A minibinder for the KfrA DNA-binding domain

Let us begin with an isoleucine, exposed on a helix among other hydrophobic side chains and a scattering of charges. It belongs to our target, a KfrA N-terminal DNA-binding domain-containing protein from Alteromonadaceae.

Here is the target sequence: MSSKENQKALVEICHQLAAEGLTPGVGLLRGKAPFKVSVLDAIDAIKVFNQQFEAAKAAPAALSDKARIDQLEKRVAQLEQALAVMESRLEKLL

And here is the 64-residue starting binder: SKYTERDIKFFFRQMNEVADSSDDGEDFDEMLEFLELLKDDVPEELQEEYRKIVKKVKKKKKKA

Computed backbone of the complex, before any changes:
Amino acid sequence: MSSKENQKALVEICHQLAAEGLTPGVGLLRGKAPFKVSVLDAIDAIKVFNQQFEAAKAAPAALSDKARIDQLEKRVAQLEQALAVMESRLEKLL
Amino acid sequence: SKYTERDIKFFFRQMNEVADSSDDGEDFDEMLEFLELLKDDVPEELQEEYRKIVKKVKKKKKKA
């Protein structure tokens, strides 16, 4: 396997760990990978994973406080809508 | 530089964890090589932590 293929596989394992509710770290990554992983390979893969995660958030960290508040308010509105759906489903069970 | 302060703090955390848990001399050799690559990217605020990690990994390497 090429080093690029190994890095891609390690990054995919990072995503799997995150989906399981675990924080990707060197120990977990080396334990889950089906091939031998050096410390540096694990660190590089986690850094790539973290960069992908930050890019998916867009760059709100460079935004003003107002822009961050607007984004948080949008997320709160989405959560309130989800709760309303769940409340409606619960009422139908009563 | 290639690495941000946040990246360097992350690397220090990971290397500390490996230094505490590993007995493999190859792990320590790799970490020392990486620490040398980071040397010029470490901000002044983190220089003391950098020196502590280098000292710790060198001590573990002597025991390995």

Every structure and every effect on binding that I describe was computed rather than measured.

Our isoleucine is Ile43. At the start, the binder's first helix lay across it and the target's Val26, Ile46 and Lys47, while the second helix met the target's Arg30, Val39 and Leu40. At each step, a script made one or more replacements in the best design so far, which I will call the baseline.

1. We start with F11G, in the binder's first helix, where Phe11 rested against the target's Ile43 and Lys47. The variant ranked about level with the baseline and was not kept. Glycine only grazed Ile43, the binder shifted, and new hydrogen bonds joined its Lys2 backbone to target Lys47 and its Glu30 to target Ser38. Perhaps these made up for the ring, or perhaps the ring had contributed little.

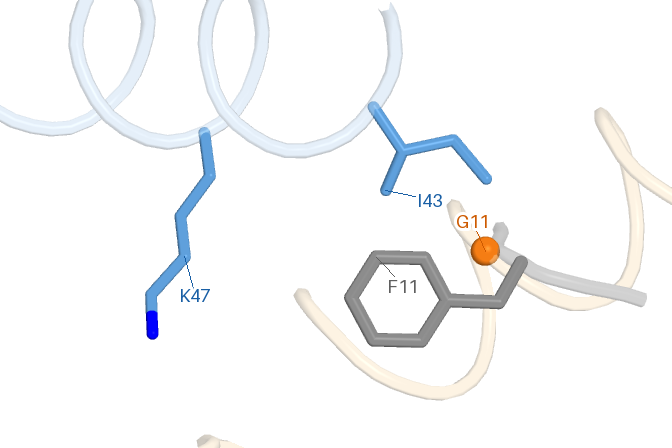
F11G beside target Ile43 and Lys47, with the old side chain in gray, the new residue in orange and the target's residues in blue. Dashes in these pictures mark polar contacts in a single prediction; the description keeps to bonds found in a majority of the models.

2. E30F took us to the second helix, where the binder's Glu30 hydrogen-bonded to the backbone of target Val39 and leaned on target Leu40. Predicted binding was weaker, so the baseline stood. The variant could not be placed reliably on the target. A phenyl ring cannot take over a carboxylate's hydrogen bond to the backbone, which may explain the loss.

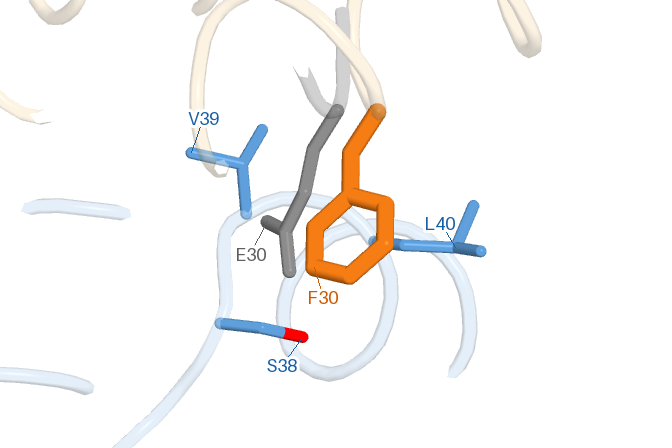
E30F with the target's Ser38, Val39 and Leu40.

3. F11Y added a hydroxyl to the binder ring that lay against target Ile43 and Lys47. This design ranked far better and became the baseline. Tyr11 stayed on Ile43 and formed a hydrogen bond to target Asp44. Elsewhere in the binder, Phe10 gained contact with target Ile43 and Lys47, Glu30 bonded to target Ser38, and Gln14 let go of target Val26. Since glycine had done about as well as phenylalanine, the benefit probably came from the hydroxyl and the adjustments around it.

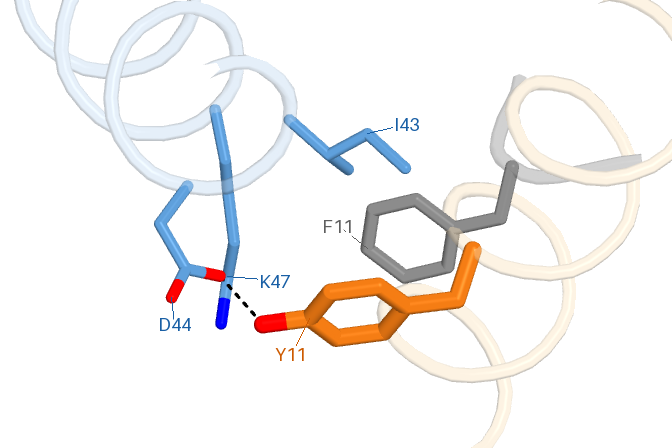
F11Y with the target's Ile43, Asp44 and Lys47.

4. D7H, F10Q, V18I and F34V came together. In the binder's first helix, Asp7 had formed a salt bridge with target Lys47, Phe10 had covered target Ile43, Ile46 and Lys47, and Val18 had met target Val26 and Val39. In its second, Phe34 had touched target Leu40. The combination ranked far lower and was dropped, with no dependable bound structure. Losing a charge and hydrophobic surface together is a plausible cause, but we cannot single out one replacement.

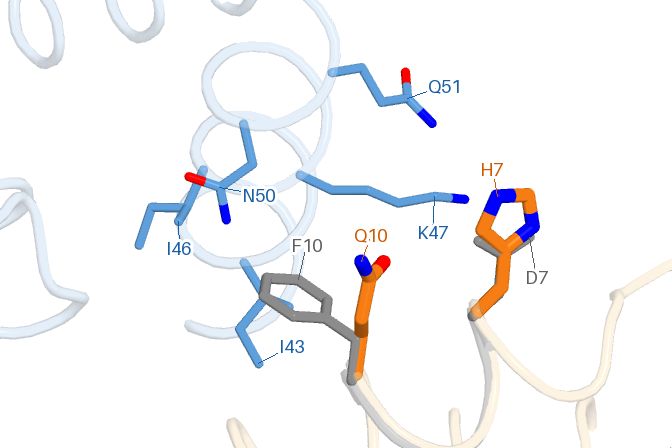
F10Q and D7H, laid onto the earlier design's pose, near target Ile43, Ile46, Lys47, Asn50 and Gln51.

5. F10L put a smaller hydrophobic side chain where the binder's Phe10 sat over target Ile43, Ile46 and Lys47. It was predicted to be harmless, though it was not adopted. Leucine reached the same residues, suggesting that this patch did not need an aromatic ring. Binder Gln14 regained target Val26 and touched Ile46, while binder Asp7 lost its salt bridge.

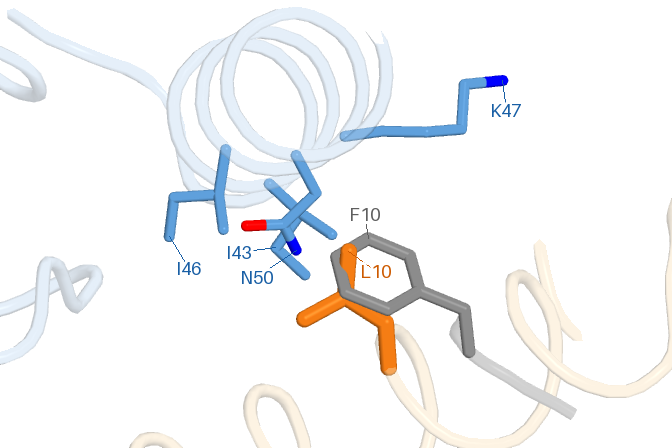
F10L among target Ile43, Ile46, Lys47 and Asn50.

6. Now consider D7G, Y11S, E26F and E30Q. The binder's Asp7 had paired with target Lys47, and its Tyr11 with target Ile43 and Asp44. On its second helix, Glu26 had made a salt bridge to target Lys36, and Glu30 had bonded to target Ser38 and the backbone of Val39 and Leu40. Predicted binding was far weaker, and the set was discarded. No trustworthy arrangement emerged, possibly because so many polar partners were altered at once.

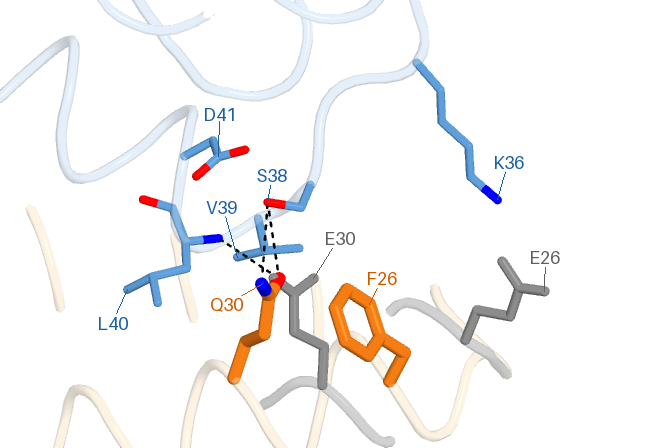
E30Q and E26F with target Lys36, Ser38, Val39, Leu40 and Asp41.

7. D7E lengthened the first-helix side chain that formed a salt bridge with target Lys47. The ranking hardly moved, and aspartate stayed. Glutamate preserved both the contact and the salt bridge, presumably because a flexible lysine can accommodate either length.

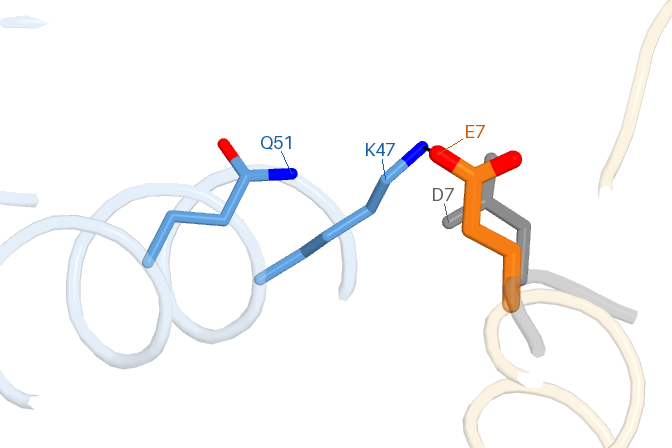
D7E beside the target's Lys47 and Gln51.

8. This step combined D7E, F10S, D27Q and E30W. The binder's Asp7 and Phe10 had shared target Lys47, with Phe10 also on the two target isoleucines. Its Asp27, in the second helix, had paired with target Arg30 and touched Val39, while its Glu30 had held the target from Ser38 to Leu40. The variant ranked far worse and was set aside, its position on the target uncertain. D7E alone had been harmless, so suspicion falls on the other three, including another bulky ring at position 30.

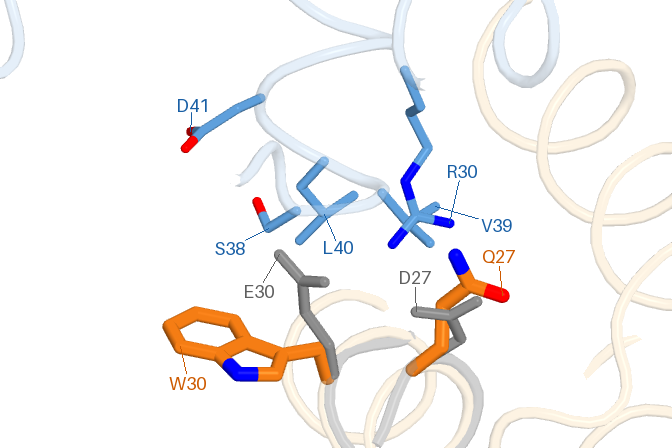
E30W and D27Q, laid onto the earlier design's pose, near target Arg30, Ser38, Val39, Leu40 and Asp41.

9. Next came R6K and V18L in the first helix, with E26L and M31L in the second. Binder Arg6 had only brushed target Glu54, and binder Glu26 had paired with target Lys36. The binder's Val18 and Met31 had both touched target Val39, with Val18 also on target Val26. This design ranked far lower and was not kept. Leu18 and Leu31 retained the old contacts, but Lys6 had no lasting partner and Leu26 merely skimmed target Arg30 and Val39. The binder shifted, its Tyr11 losing the bond to target Asp44 and its Phe10 leaving target Ile43 and Lys47. New contacts, including a salt bridge from binder Asp23 to target Arg30, apparently could not compensate.

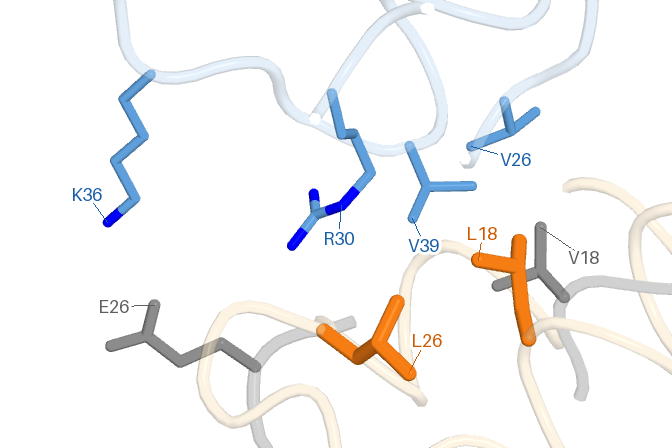
V18L and E26L with target Val26, Arg30, Lys36 and Val39.

10. D7I, Y11F, V18M and E26H changed the binder residues that met, respectively, the target's Lys47, its Ile43 and Asp44, its Val26 and Val39, and its Lys36. Together they were predicted to be very harmful, and the baseline held. There was no reliable complex to inspect. Y11F undid the replacement from step 3, making it a likely contributor, although the others may have added to the damage.

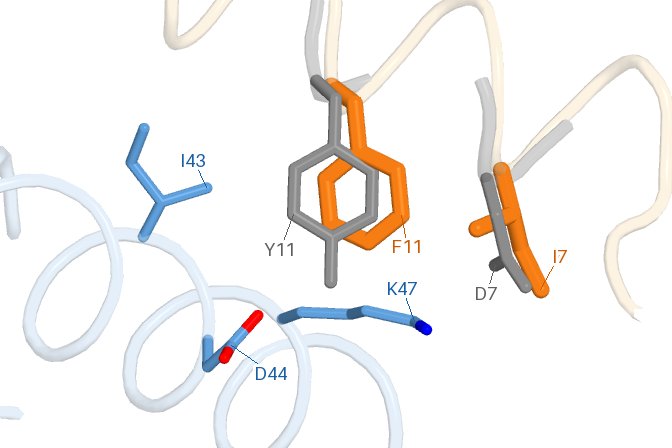
Y11F and D7I, laid onto the earlier design's pose, near target Ile43, Asp44 and Lys47.

11. D7E, F10L, E26D and I53L were tried as a group. Binder Asp7 had paired with target Lys47, Phe10 had covered target Ile43, Ile46 and Lys47, and Glu26 had reached target Lys36. Ile53, in the binder's third helix, had no regular contact with the target. The design ranked higher, and all four replacements entered the baseline. Glu7 lay along target Lys47 and hydrogen-bonded to target Gln51, Leu10 kept the ring's contacts, and neither Asp26 nor Leu53 steadily engaged the target. Binder Tyr11 gained a hydrogen bond to Lys47, and binder Gln14 returned to target Val26, bonding to its backbone. Those bonds may have helped, but D7E and F10L had each been neutral alone, and no single replacement can take the credit.

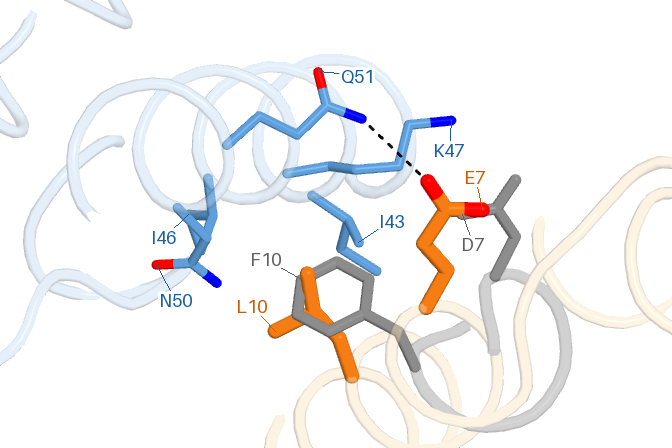
F10L and D7E with target Ile43, Ile46, Lys47, Asn50 and Gln51.

12. Q47K put a positive charge in place of the binder's Gln47, a third-helix residue without a consistent target partner. Predicted binding was essentially unchanged, and glutamine remained. The lysine found no partner either, which probably explains the indifference.

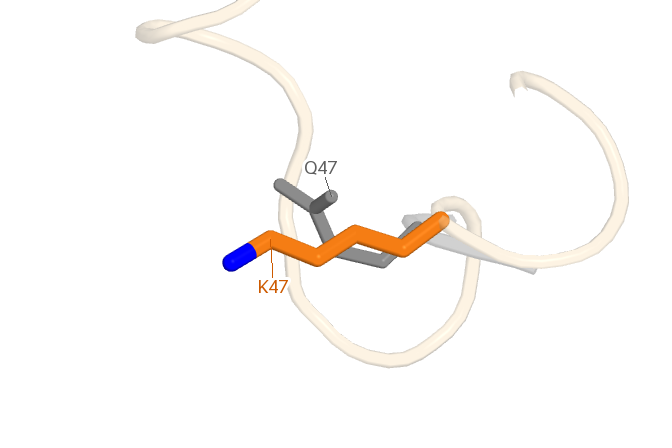
Q47K, with no target residue close enough to be drawn.

13. K9R exchanged one positive side chain for another in the first helix, where binder Lys9 made no sustained contact with the target. The variant ranked much like the baseline and was not taken forward. Arg9 also stayed out of the interface. Binder Glu30 stopped nestling against target Val39, seemingly at little cost.

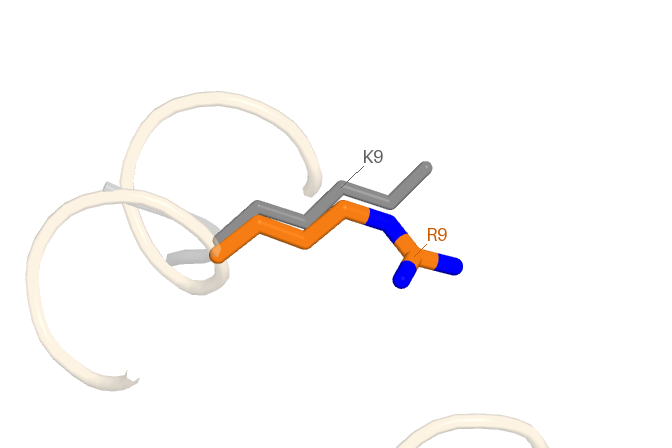
K9R, with no target residue near enough to show.

14. With D27P we return to the second helix, where binder Asp27 formed a salt bridge with target Arg30 and rested on Val39. Predicted binding became far weaker, so aspartate stayed. The variant had no convincing placement on the target. Proline removes the charge, restricts the backbone and lacks an amide hydrogen, so either the missing salt bridge or a disturbed helix could be responsible.

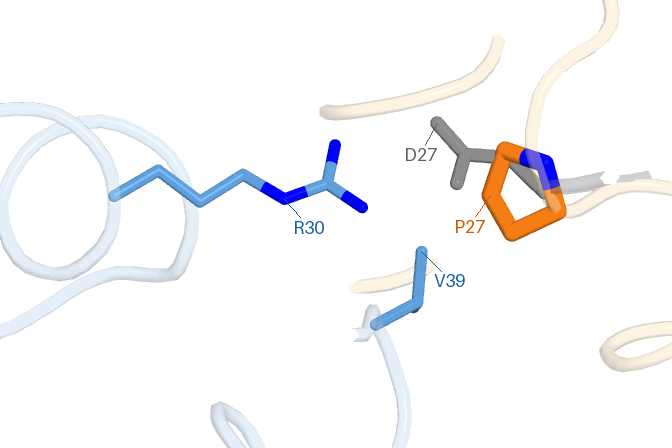
D27P, laid onto the earlier design's pose, near target Arg30 and Val39.

15. E7D shortened the binder's Glu7, which lay along target Lys47 and bonded to Gln51. This was predicted to be harmless, and the baseline kept its glutamate. Asp7 still touched Lys47, but the bond to Gln51 disappeared, as did the one from binder Tyr11 to Lys47. That suggests neither bond accounted for much of the gain in step 11.

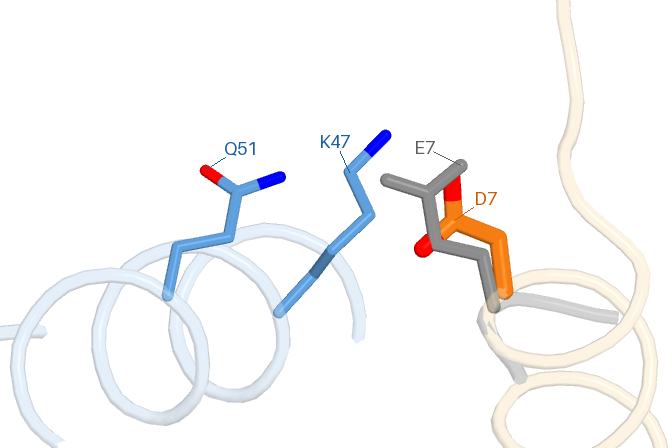
E7D beside the target's Lys47 and Gln51.

16. L10H, Y11L, D27L and E30F involved both contacting helices. The binder's Leu10 and Tyr11 had between them engaged target Ile43, Asp44, Ile46 and Lys47, while its Asp27 and Glu30 had held target Arg30 and the stretch from Ser38 to Leu40. The result ranked far worse and was discarded, with no credible binding geometry. E30F had already been harmful alone in an earlier design, and losing the tyrosine and the salt bridge to Arg30 probably compounded it.

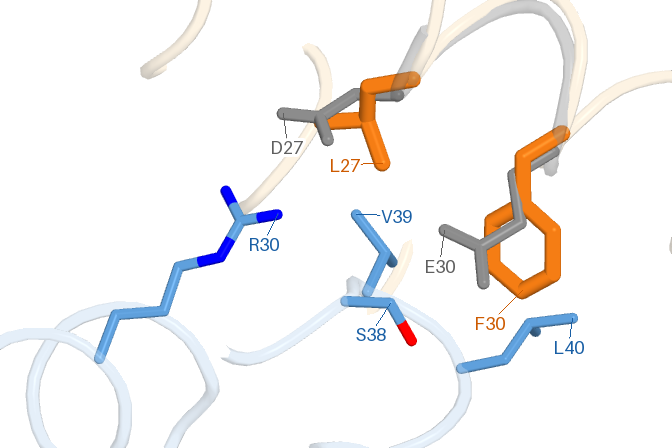
E30F and D27L, laid onto the earlier design's pose, near target Arg30, Ser38, Val39 and Leu40.

17. K59R altered the binder's third helix, where Lys59 had no persistent contact with the target. The design ranked about the same, leaving the baseline in place. Arginine kept the charge and likewise stayed off the target, so there was presumably little to change.

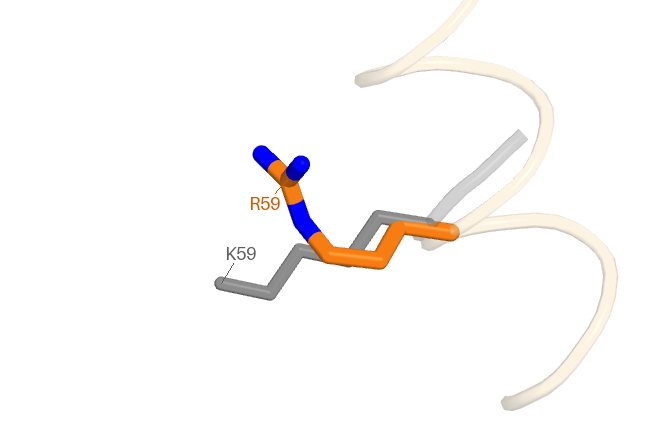
K59R, with no target residue within drawing range.

18. S21T added a methyl group to the binder's Ser21, in the first helix and without a stable target partner. It made no appreciable difference to predicted binding, and serine was retained. Threonine did not settle against the target either, the likely reason it mattered so little.

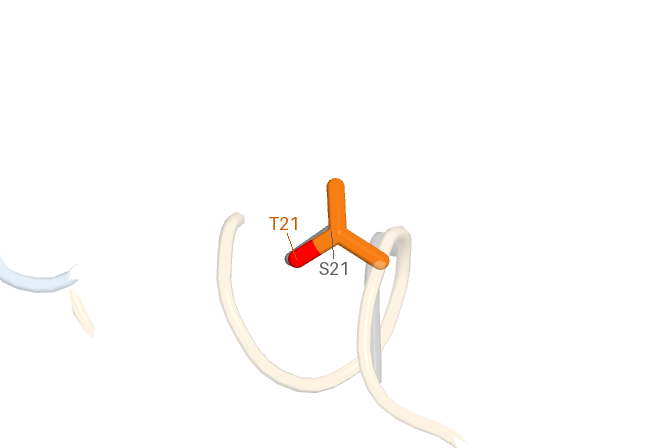
S21T, with no target residue close enough to appear.

The best design overall was therefore the one from step 11, carrying D7E, F10L, F11Y, E26D and I53L. It ranked far better than the starting binder, and its interface was predicted with confidence.

Here is its sequence: SKYTEREIKLYFRQMNEVADSSDDGDDFDEMLEFLELLKDDVPEELQEEYRKLVKKVKKKKKKA

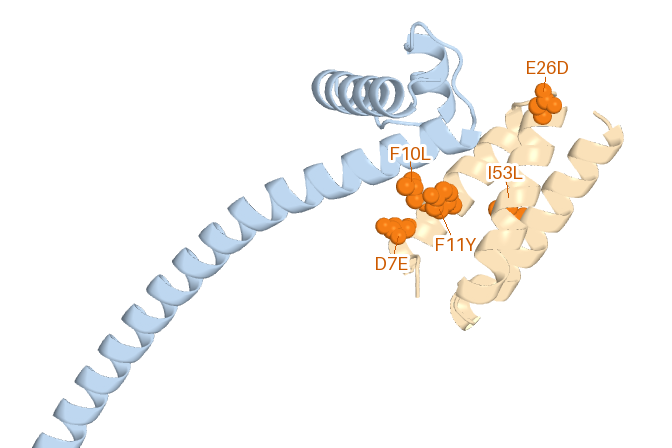
The whole final complex, with the target in pale blue, the binder in pale orange and the side chains that differ from the start as orange spheres.

So what did this target want from a binder? On the first helix, the predictions most clearly favored tyrosine at position 11, with its ring on target Ile43 and a hydrogen bond to target Asp44. Position 10 accepted leucine or phenylalanine over target Ile43 and Ile46, and position 7 accepted either acidic residue beside target Lys47. The binder's Gln14, Met15 and Val18 completed that face, though none was tested alone.

On the second helix, the predictions favored keeping two acids: Asp27 opposite target Arg30, and Glu30 bonding to target Ser38 and the backbone of Val39 and Leu40. The binder's hydrophobic Met31 and Phe34 covered those last two residues, again without individual tests. Mild replacements at binder positions 9, 21, 47 and 59, outside the interface, made little difference.

The predictions argued against phenylalanine at position 30, proline at 27 and giving up the hydroxyl at 11. They also disfavored changing the chemical character of several contacts at once. What they favored was hydrophobic cover for the target surface around Ile43 and Val39, with polar partners kept in place along its edge.